Mutational analysis of a minibinder against a TonB C-terminal domain-containing protein

The target is a TonB C-terminal domain-containing protein from Chitinophagaceae.

Target sequence: MKTFLLSILLLGCLSQVSAQNLSVPAEFPGGENAWSHYLDTSFNRQLIISQSTKKDIERFGRTQRVQYSFGIMQDGSIGIITIEGQVSQSIRNEINRVLRTAPKWTPATVNGSPVVYRKKQVSIFTLE

Starting binder sequence: DERFDFERYFGGPEYLRYARRFLRRYPQLEVAQIGDNVEVRFDGEWYFFDEELTERIRRRYRQ

The two are predicted to dock like this:
Amino acid sequence: MKTFLLSILLLGCLSQVSAQNLSVPAEFPGGENAWSHYLDTSFNRQLIISQSTKKDIERFGRTQRVQYSFGIMQDGSIGIITIEGQVSQSIRNEINRVLRTAPKWTPATVNGSPVVYRKKQVSIFTLE
Amino acid sequence: DERFDFERYFGGPEYLRYARRFLRRYPQLEVAQIGDNVEVRFDGEWYFFDEELTERIRRRYRQ
Repeated sequence: MKTFLLSILLLGCLSQVSAQNLSVPAEFPGGENAWSHYLDTSFNRQLIISQSTKKDIERFGRTQRVQYSFGIMQDGSIGIITIEGQVSQSIRNEINRVLRTAPKWTPATVNGSPVVYRKKQVSIFTLE
Repeated sequence: DERFDFERYFGGPEYLRYARRFLRRYPQLEVAQIGDNVEVRFDGEWYFFDEELTERIRRRYRQ
């Protein structure tokens, strides 16, 4: 029984492996350099500083390195925003605003069908 | 009973190793890799391989 089921699964696995899926990653207009530039220029860093409280600075320090991820959806819009760990409210608001107002990406595809593609990002913010 | 930390390890080799180990148990599922992303065809649609998808796959093929 188990040996027979394993053999069937191996044959099915080999069939799936022989089928090729052509995949294309998501791309921002102008590529990674343009994406980096968009992020660098779109964050309202003065607003983050002005909205940072003394408690925020005590909790997070003068500088916060923030790791976050987002999905580039099938229509090229950004969604599924996840911020790793805790951040000040002003940083959370700005990450959400800048990502949700970004120009549309060319979505990723598998065999020509658009798929959700996730990116991880790190940004550094000053709170004072 | 350790859970895999998808948020921590996404984008790195630990995520890809976990995805390969998990999906080897479900060879019927169509899989594509796009850079550091793993996509799985489930119920006719492509999904990014994450914790929610692992729960859906386990529920479908439990027993």

Every structure and binding outcome described here is a computational prediction, and none has been measured.

The first mutant, R8->H, outperforms the starting design in silico. R8 lies in a binder loop and hydrogen bonds to target K120 through its backbone. Histidine keeps that bond and adds one to target E84, which may account for the gain. This mutant becomes the running best.

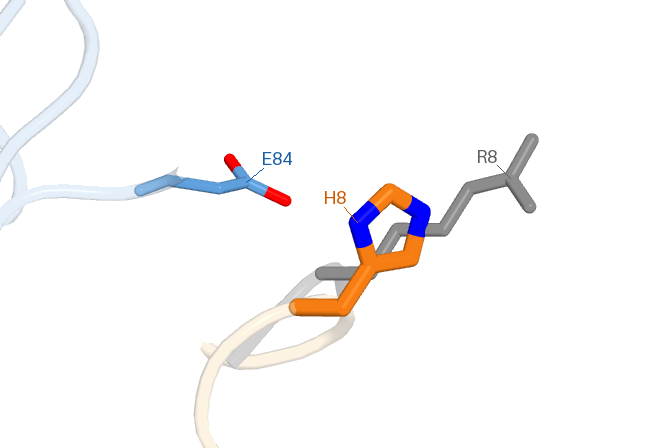
R8->H beside target E84, with the old side chain in gray, the new one in orange and target residues in blue. The close-ups each come from a single predicted structure, whose polar contacts are dashed; some don't hold up in repeat predictions, and the text doesn't count them.

The loop mutation E30->I is predicted to be deleterious. Both side chains only graze target N21, but elsewhere binder H8 loses its bonds to target E84 and K120, and binder F10 loses contact with K119. The local contacts do not explain these distant losses, and E30 is kept.

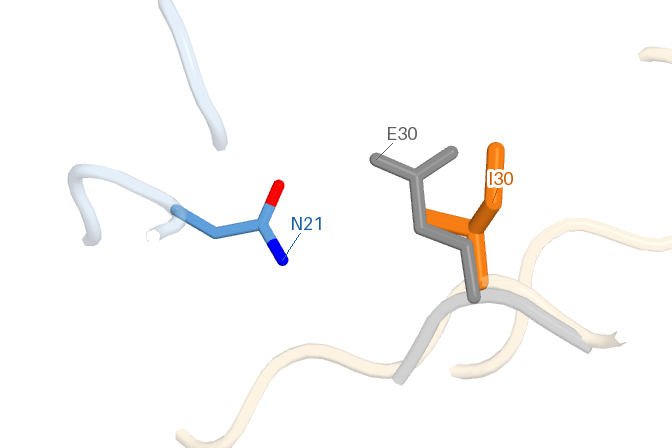
E30->I beside target N21.

E39->H, in the binder's second strand, is predicted to be neutral. Histidine rests against target V115 as glutamate does and adds a hydrogen bond to the backbone of V116. The new bond may merely replace one to water, and the mutation is not carried forward.

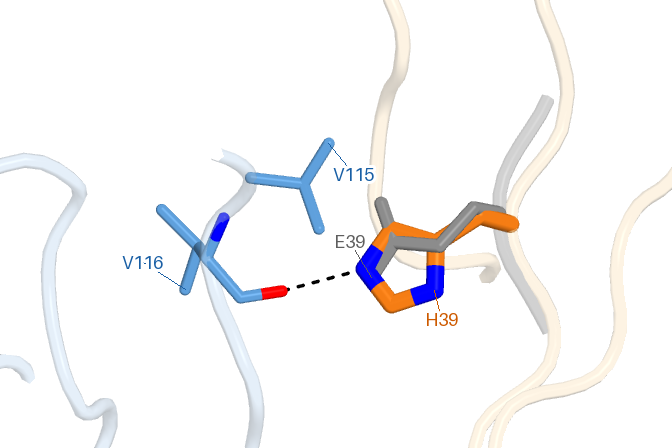
E39->H with target V115 and V116.

Combining E30->K with I34->V gives a mutant predicted to bind more tightly. K30 gives up the marginal contact with target N21. In the first strand, V34 sits against target S23, P25 and Y117 just as isoleucine does, so the smaller branched side chain appears sufficient there. The contacts offer no clear reason for the gain or for crediting either mutation, and both enter the running best.

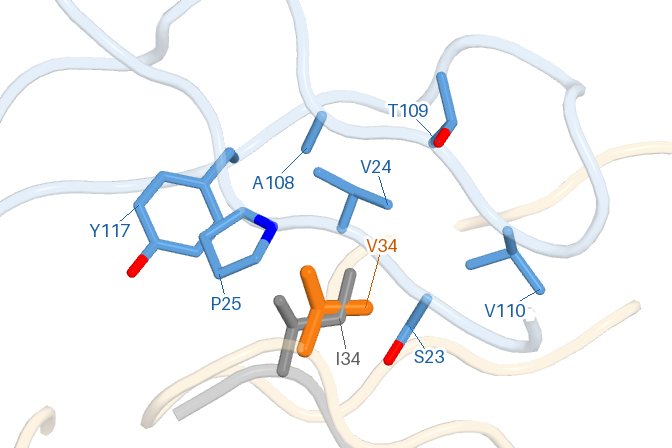
I34->V among target S23, P25, V110, Y117 and their neighbors.

With F10->E, predicted binding is much weaker. From its loop, F10 lies against target R118, K119 and K120 and makes a backbone hydrogen bond to K120. Glutamate holds no lasting contact, and the backbone bond from binder H8 to K120 also disappears. Although these target residues are basic, their long aliphatic stems probably suit a hydrophobic partner better than a carboxylate. F10 stays.

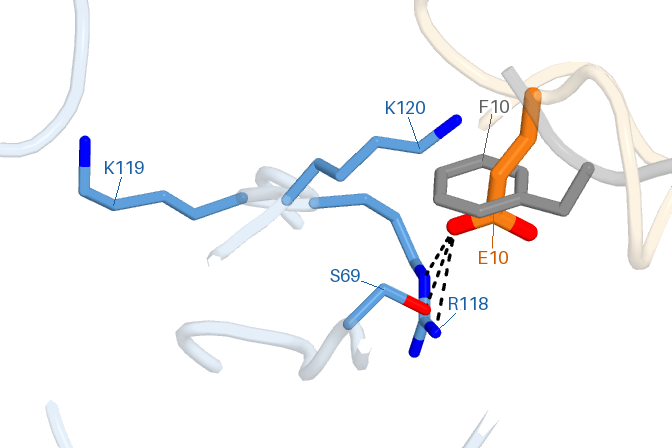
F10->E with target S69, R118, K119 and K120.

The triple mutant F10->D, Q33->N, V34->K underperforms severely in silico. No reliable binding mode emerges, so its contacts cannot be read. It puts charges in place of the hydrophobic groups facing target R118 to K120 and S23, P25 and Y117, and alters the residue whose backbone bonds to S23. The acid at position 10 is a plausible culprit, given the glutamate result, but is not isolated.

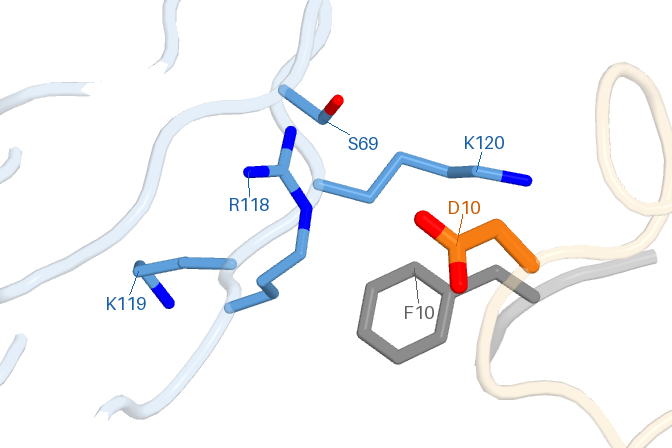
F10->D near target S69 and R118 to K120, with the mutant laid onto the earlier pose.

Alone, Q33->S is predicted to weaken binding. This first-strand residue hydrogen bonds to target S23 through its backbone, and serine preserves the bond. The contacts therefore leave the loss unexplained, though glutamine may support the strand better.

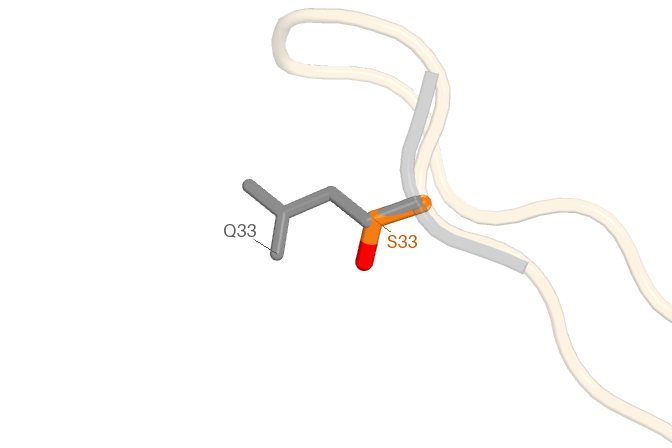
Q33->S, with no target residue close enough to be drawn.

Together, G12->D, E39->Y and F48->E underperform the running best in silico. Loop position 12 stays clear of the target. Y39 extends its packing from target V115 to V110 and V116 and bonds to the V116 backbone, while E48, in the third strand, adds a salt bridge to its contact with target R118. The pose shifts, however. Binder Y9 now lies against R118 and hydrogen bonds to it, but the backbone bonds from binder H8 and F10 to K120, and from Q33 to S23, are lost. The new contacts apparently fail to compensate, and the mutant is set aside.

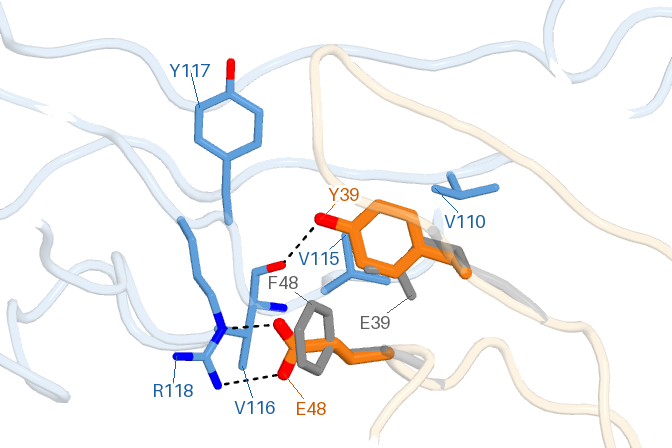
E39->Y and F48->E with target V110 and V115 to R118, with the old binder laid onto the new pose.

Restoring two starting residues, H8->R and V34->I, is predicted to be deleterious. R8 only brushes target E84 and K120, without the backbone bond that histidine makes to K120. I34 meets the same partners as valine. Binder W46 gains contact with target N21, but Q33 loses its bond to S23. The result agrees with the earlier preference for H8, although the two reversions are not separated.

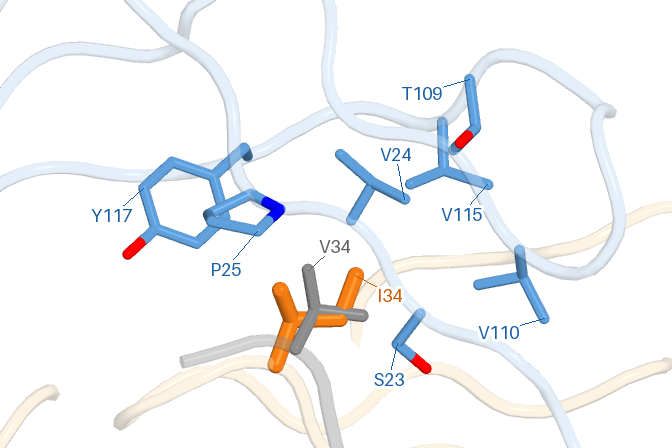
V34->I among target S23, P25, V110, Y117 and their neighbors.

A mutant carrying F4->I, E7->R and F10->I is predicted to bind far more weakly. Loop position 4 has no persistent target contact before or after. In the same loop, E7 rests against target T82 and E84, whereas arginine engages neither. I10 retains only R118 and loses the backbone bond to K120. The loop's looser hold probably underlies the drop, but the share of each mutation is unknown.

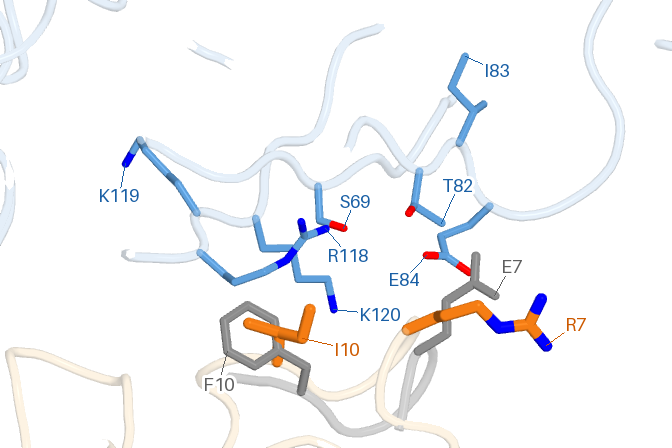
F10->I and E7->R with target S69, T82 to E84 and R118 to K120.

The combination F10->D, Q33->Y, N37->I is predicted to be strongly deleterious, and the complex cannot be modelled with confidence. In the running best, second-strand N37 lies against target Y117 and hydrogen bonds to the R118 backbone, a bond that an isoleucine side chain cannot make. Position 10 is also acidic again, so several causes are possible.

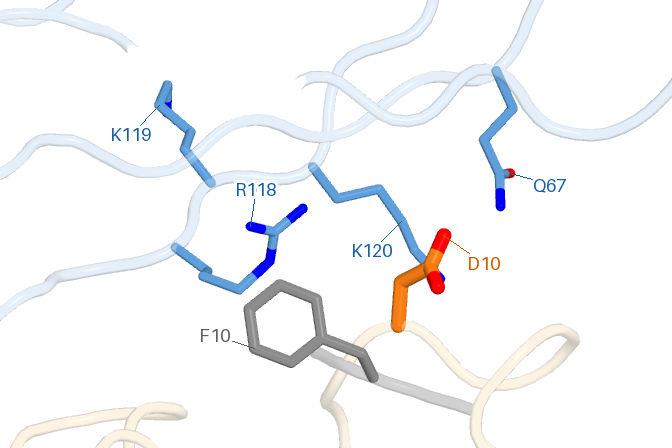
F10->D near target Q67 and R118 to K120, with the mutant laid onto the earlier pose.

E7->D, Q33->E and N37->S jointly underperform by a wide margin in silico. The shorter D7 keeps target T82 but no longer touches E84. E33 preserves the backbone bond to S23, S37 preserves the contacts with Y117 and the R118 backbone, and binder F10 gains contact with target S69. Such modest changes do not account for so large a loss.

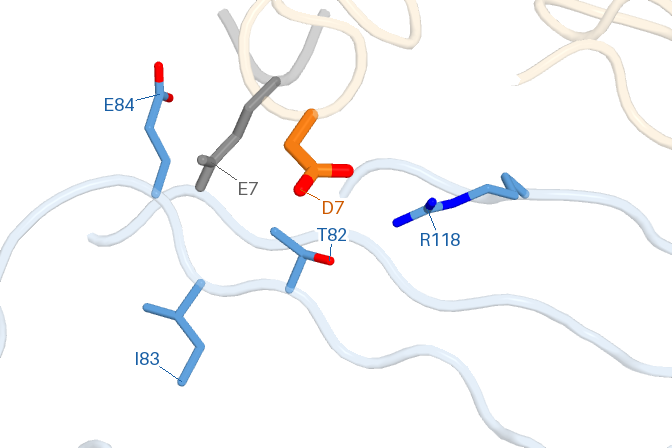
E7->D with target T82, I83, E84 and R118.

F10->Y is predicted to bind more weakly than the running best. Tyrosine still lies against target R118, but loses K119 and K120, including the backbone bond. Its only addition is a hydroxyl, which suggests that the site tolerates extra length or polarity poorly.

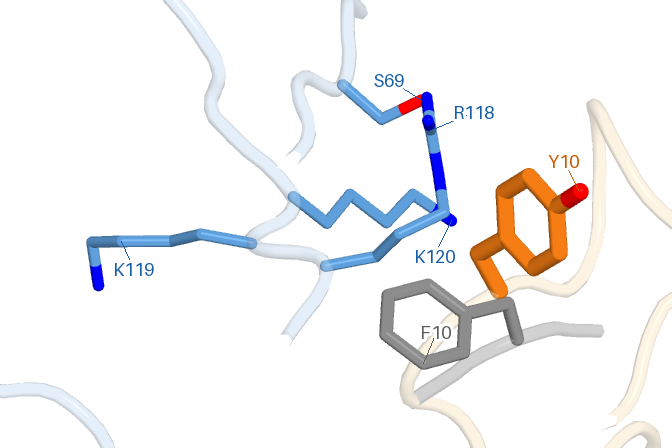
F10->Y with target S69, R118, K119 and K120.

Pairing D36->A with F48->E sharply weakens predicted binding. The model finds no dependable placement for this mutant. In the running best, loop residue D36 only skirts target Y117 and R118, while F48 packs against R118. Both mutants containing E48 underperform, which hints that the ring serves better than an acid, but neither tests it alone.

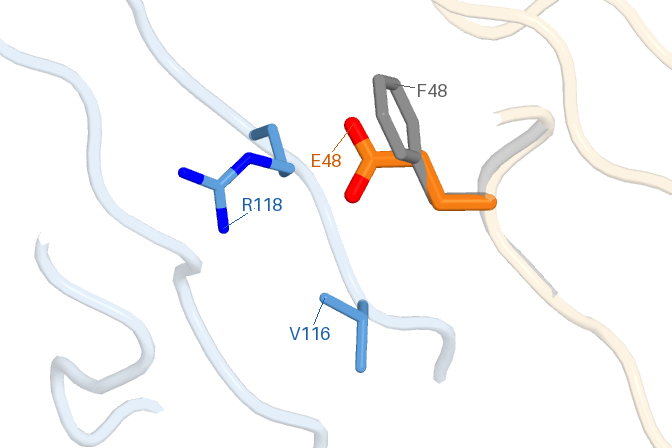
F48->E near target V116 and R118, with the mutant laid onto the earlier pose.

The mutant A32->E, G35->Q, D36->S likewise falls far behind in silico, with no trustworthy pose. First-strand A32 sits against target V110, where a larger, charged residue may fit badly. G35 lightly touches target P25 and Y117, and with D36 forms the turn between the first two strands. Replacing these two residues could strain that turn, though the effects cannot be separated.

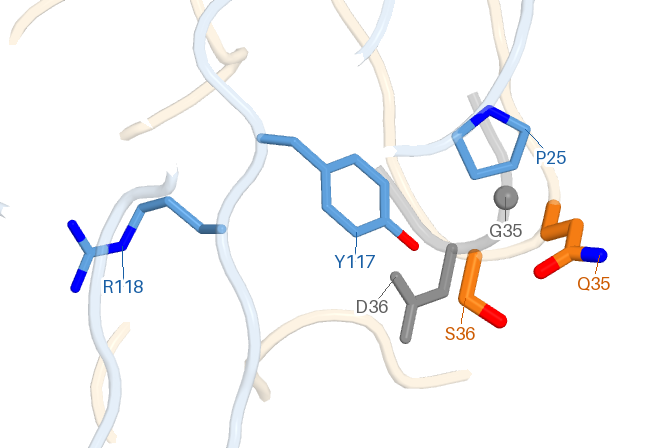
G35->Q and D36->S near target P25, Y117 and R118, with the mutant laid onto the earlier pose.

E7->R, F10->I and E39->Y are predicted to be highly deleterious in combination. R7 again disengages, and I10 trades target R118 to K120 for E84. Y39 once more reaches V110, V115 and V116 and bonds to the V116 backbone. Meanwhile, binder H8 and Q33 lose their backbone bonds to K120 and S23, and binder W46 leaves V115. A broader footprint at position 39 does not appear to offset these losses.

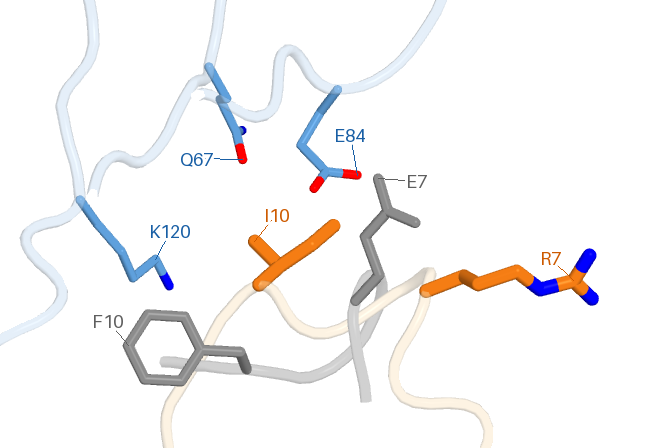
F10->I and E7->R with target Q67, E84 and K120, with the old binder laid onto the new pose.

The triple mutant F10->L, K30->D, E39->N outperforms the running best in silico. Leucine keeps hydrophobic contact with target R118 and K120, though not the K119 contact or the backbone bond. D30 hydrogen bonds to target N21, which lysine does not engage, and N39 only grazes V115 and V116. Elsewhere, binder H8 settles against E84 and W46 against N21, while V34 leaves P25 and binder D5 comes near the like-charged E84. The bond to N21 may help, but no mutation can be credited alone. All three are carried forward.

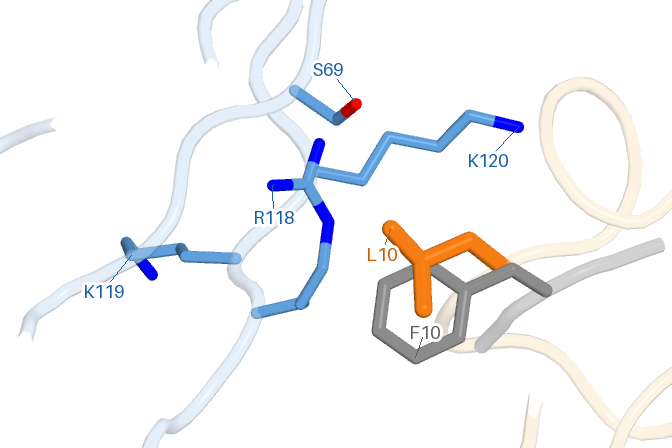
F10->L with target S69, R118, K119 and K120.

On this background, E7->P is predicted to bind much more weakly. In the updated running best, E7 hydrogen bonds to target S69, rests on T82, forms a salt bridge with R118 and bonds through its backbone to K120. Proline, lacking both a carboxylate and a backbone NH, keeps none of these. Binder H8 also loses E84 and K120, suggesting that the loop comes away. N39 packs more closely against V115 and D5 leaves E84, but these changes appear to offer little compensation.

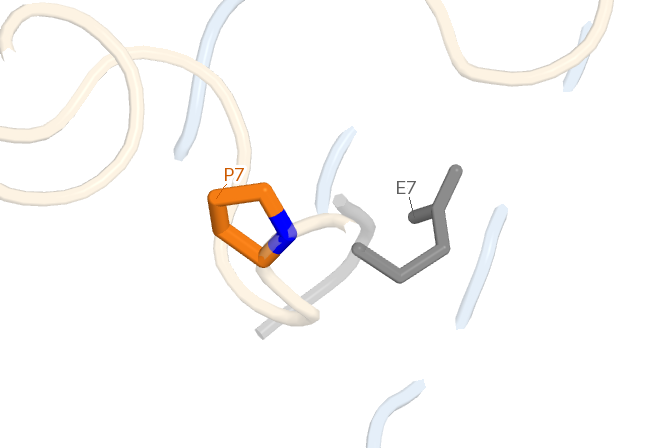
E7->P, with the old binder laid onto the new pose and no target residue close enough to be drawn.

The best design overall thus carries R8->H, F10->L, E30->D, I34->V and E39->N. It far outperforms the starting design in silico, and its interface is predicted with confidence.

Final binder sequence: DERFDFEHYLGGPEYLRYARRFLRRYPQLDVAQVGDNVNVRFDGEWYFFDEELTERIRRRYRQ

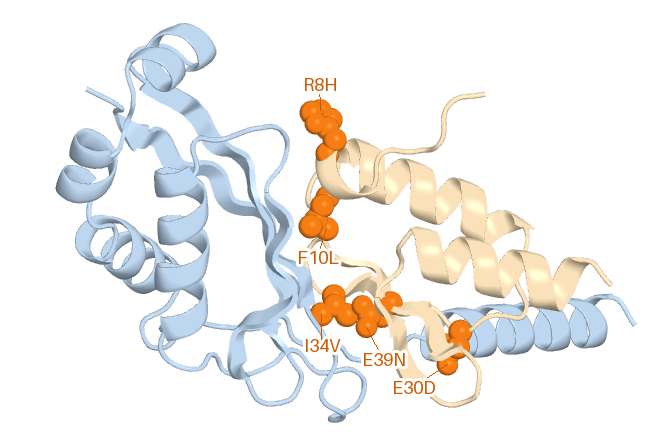
The final complex, with the target in pale blue, the binder in pale orange and side chains that differ from the start as orange spheres.

The predictions favor a binder that holds this target with both a loop and a sheet. In the loop, they favor glutamate at position 7 to reach target S69, T82 and R118, histidine at 8 beside E84, and backbone bonds from both to K120. Position 10 suits leucine or phenylalanine against the stems of R118 and K120. In the sheet, the favored design bonds the backbone of binder V31 and Q33 to target N21 and S23, with small hydrophobic residues at 32 and 34 facing V110 and Y117. Polar D30, D36 and N37 bond to N21, Y117 and the R118 backbone, respectively, while aromatic W46 covers V110 and V115 and F48 covers R118. Several of these residues are never varied alone, so their individual importance is uncertain.

The predictions disfavor proline at 7, an acid or tyrosine at 10, isoleucine at 30 and serine at 33. Combinations containing arginine at 7, isoleucine at 10, glutamate at 48 or changes to the turn at 35 and 36 also fare poorly. Extra contacts at position 39 show no predicted benefit, and the models generally favor preserving the backbone bonds to target K120 and S23 over adding side-chain contacts at their expense.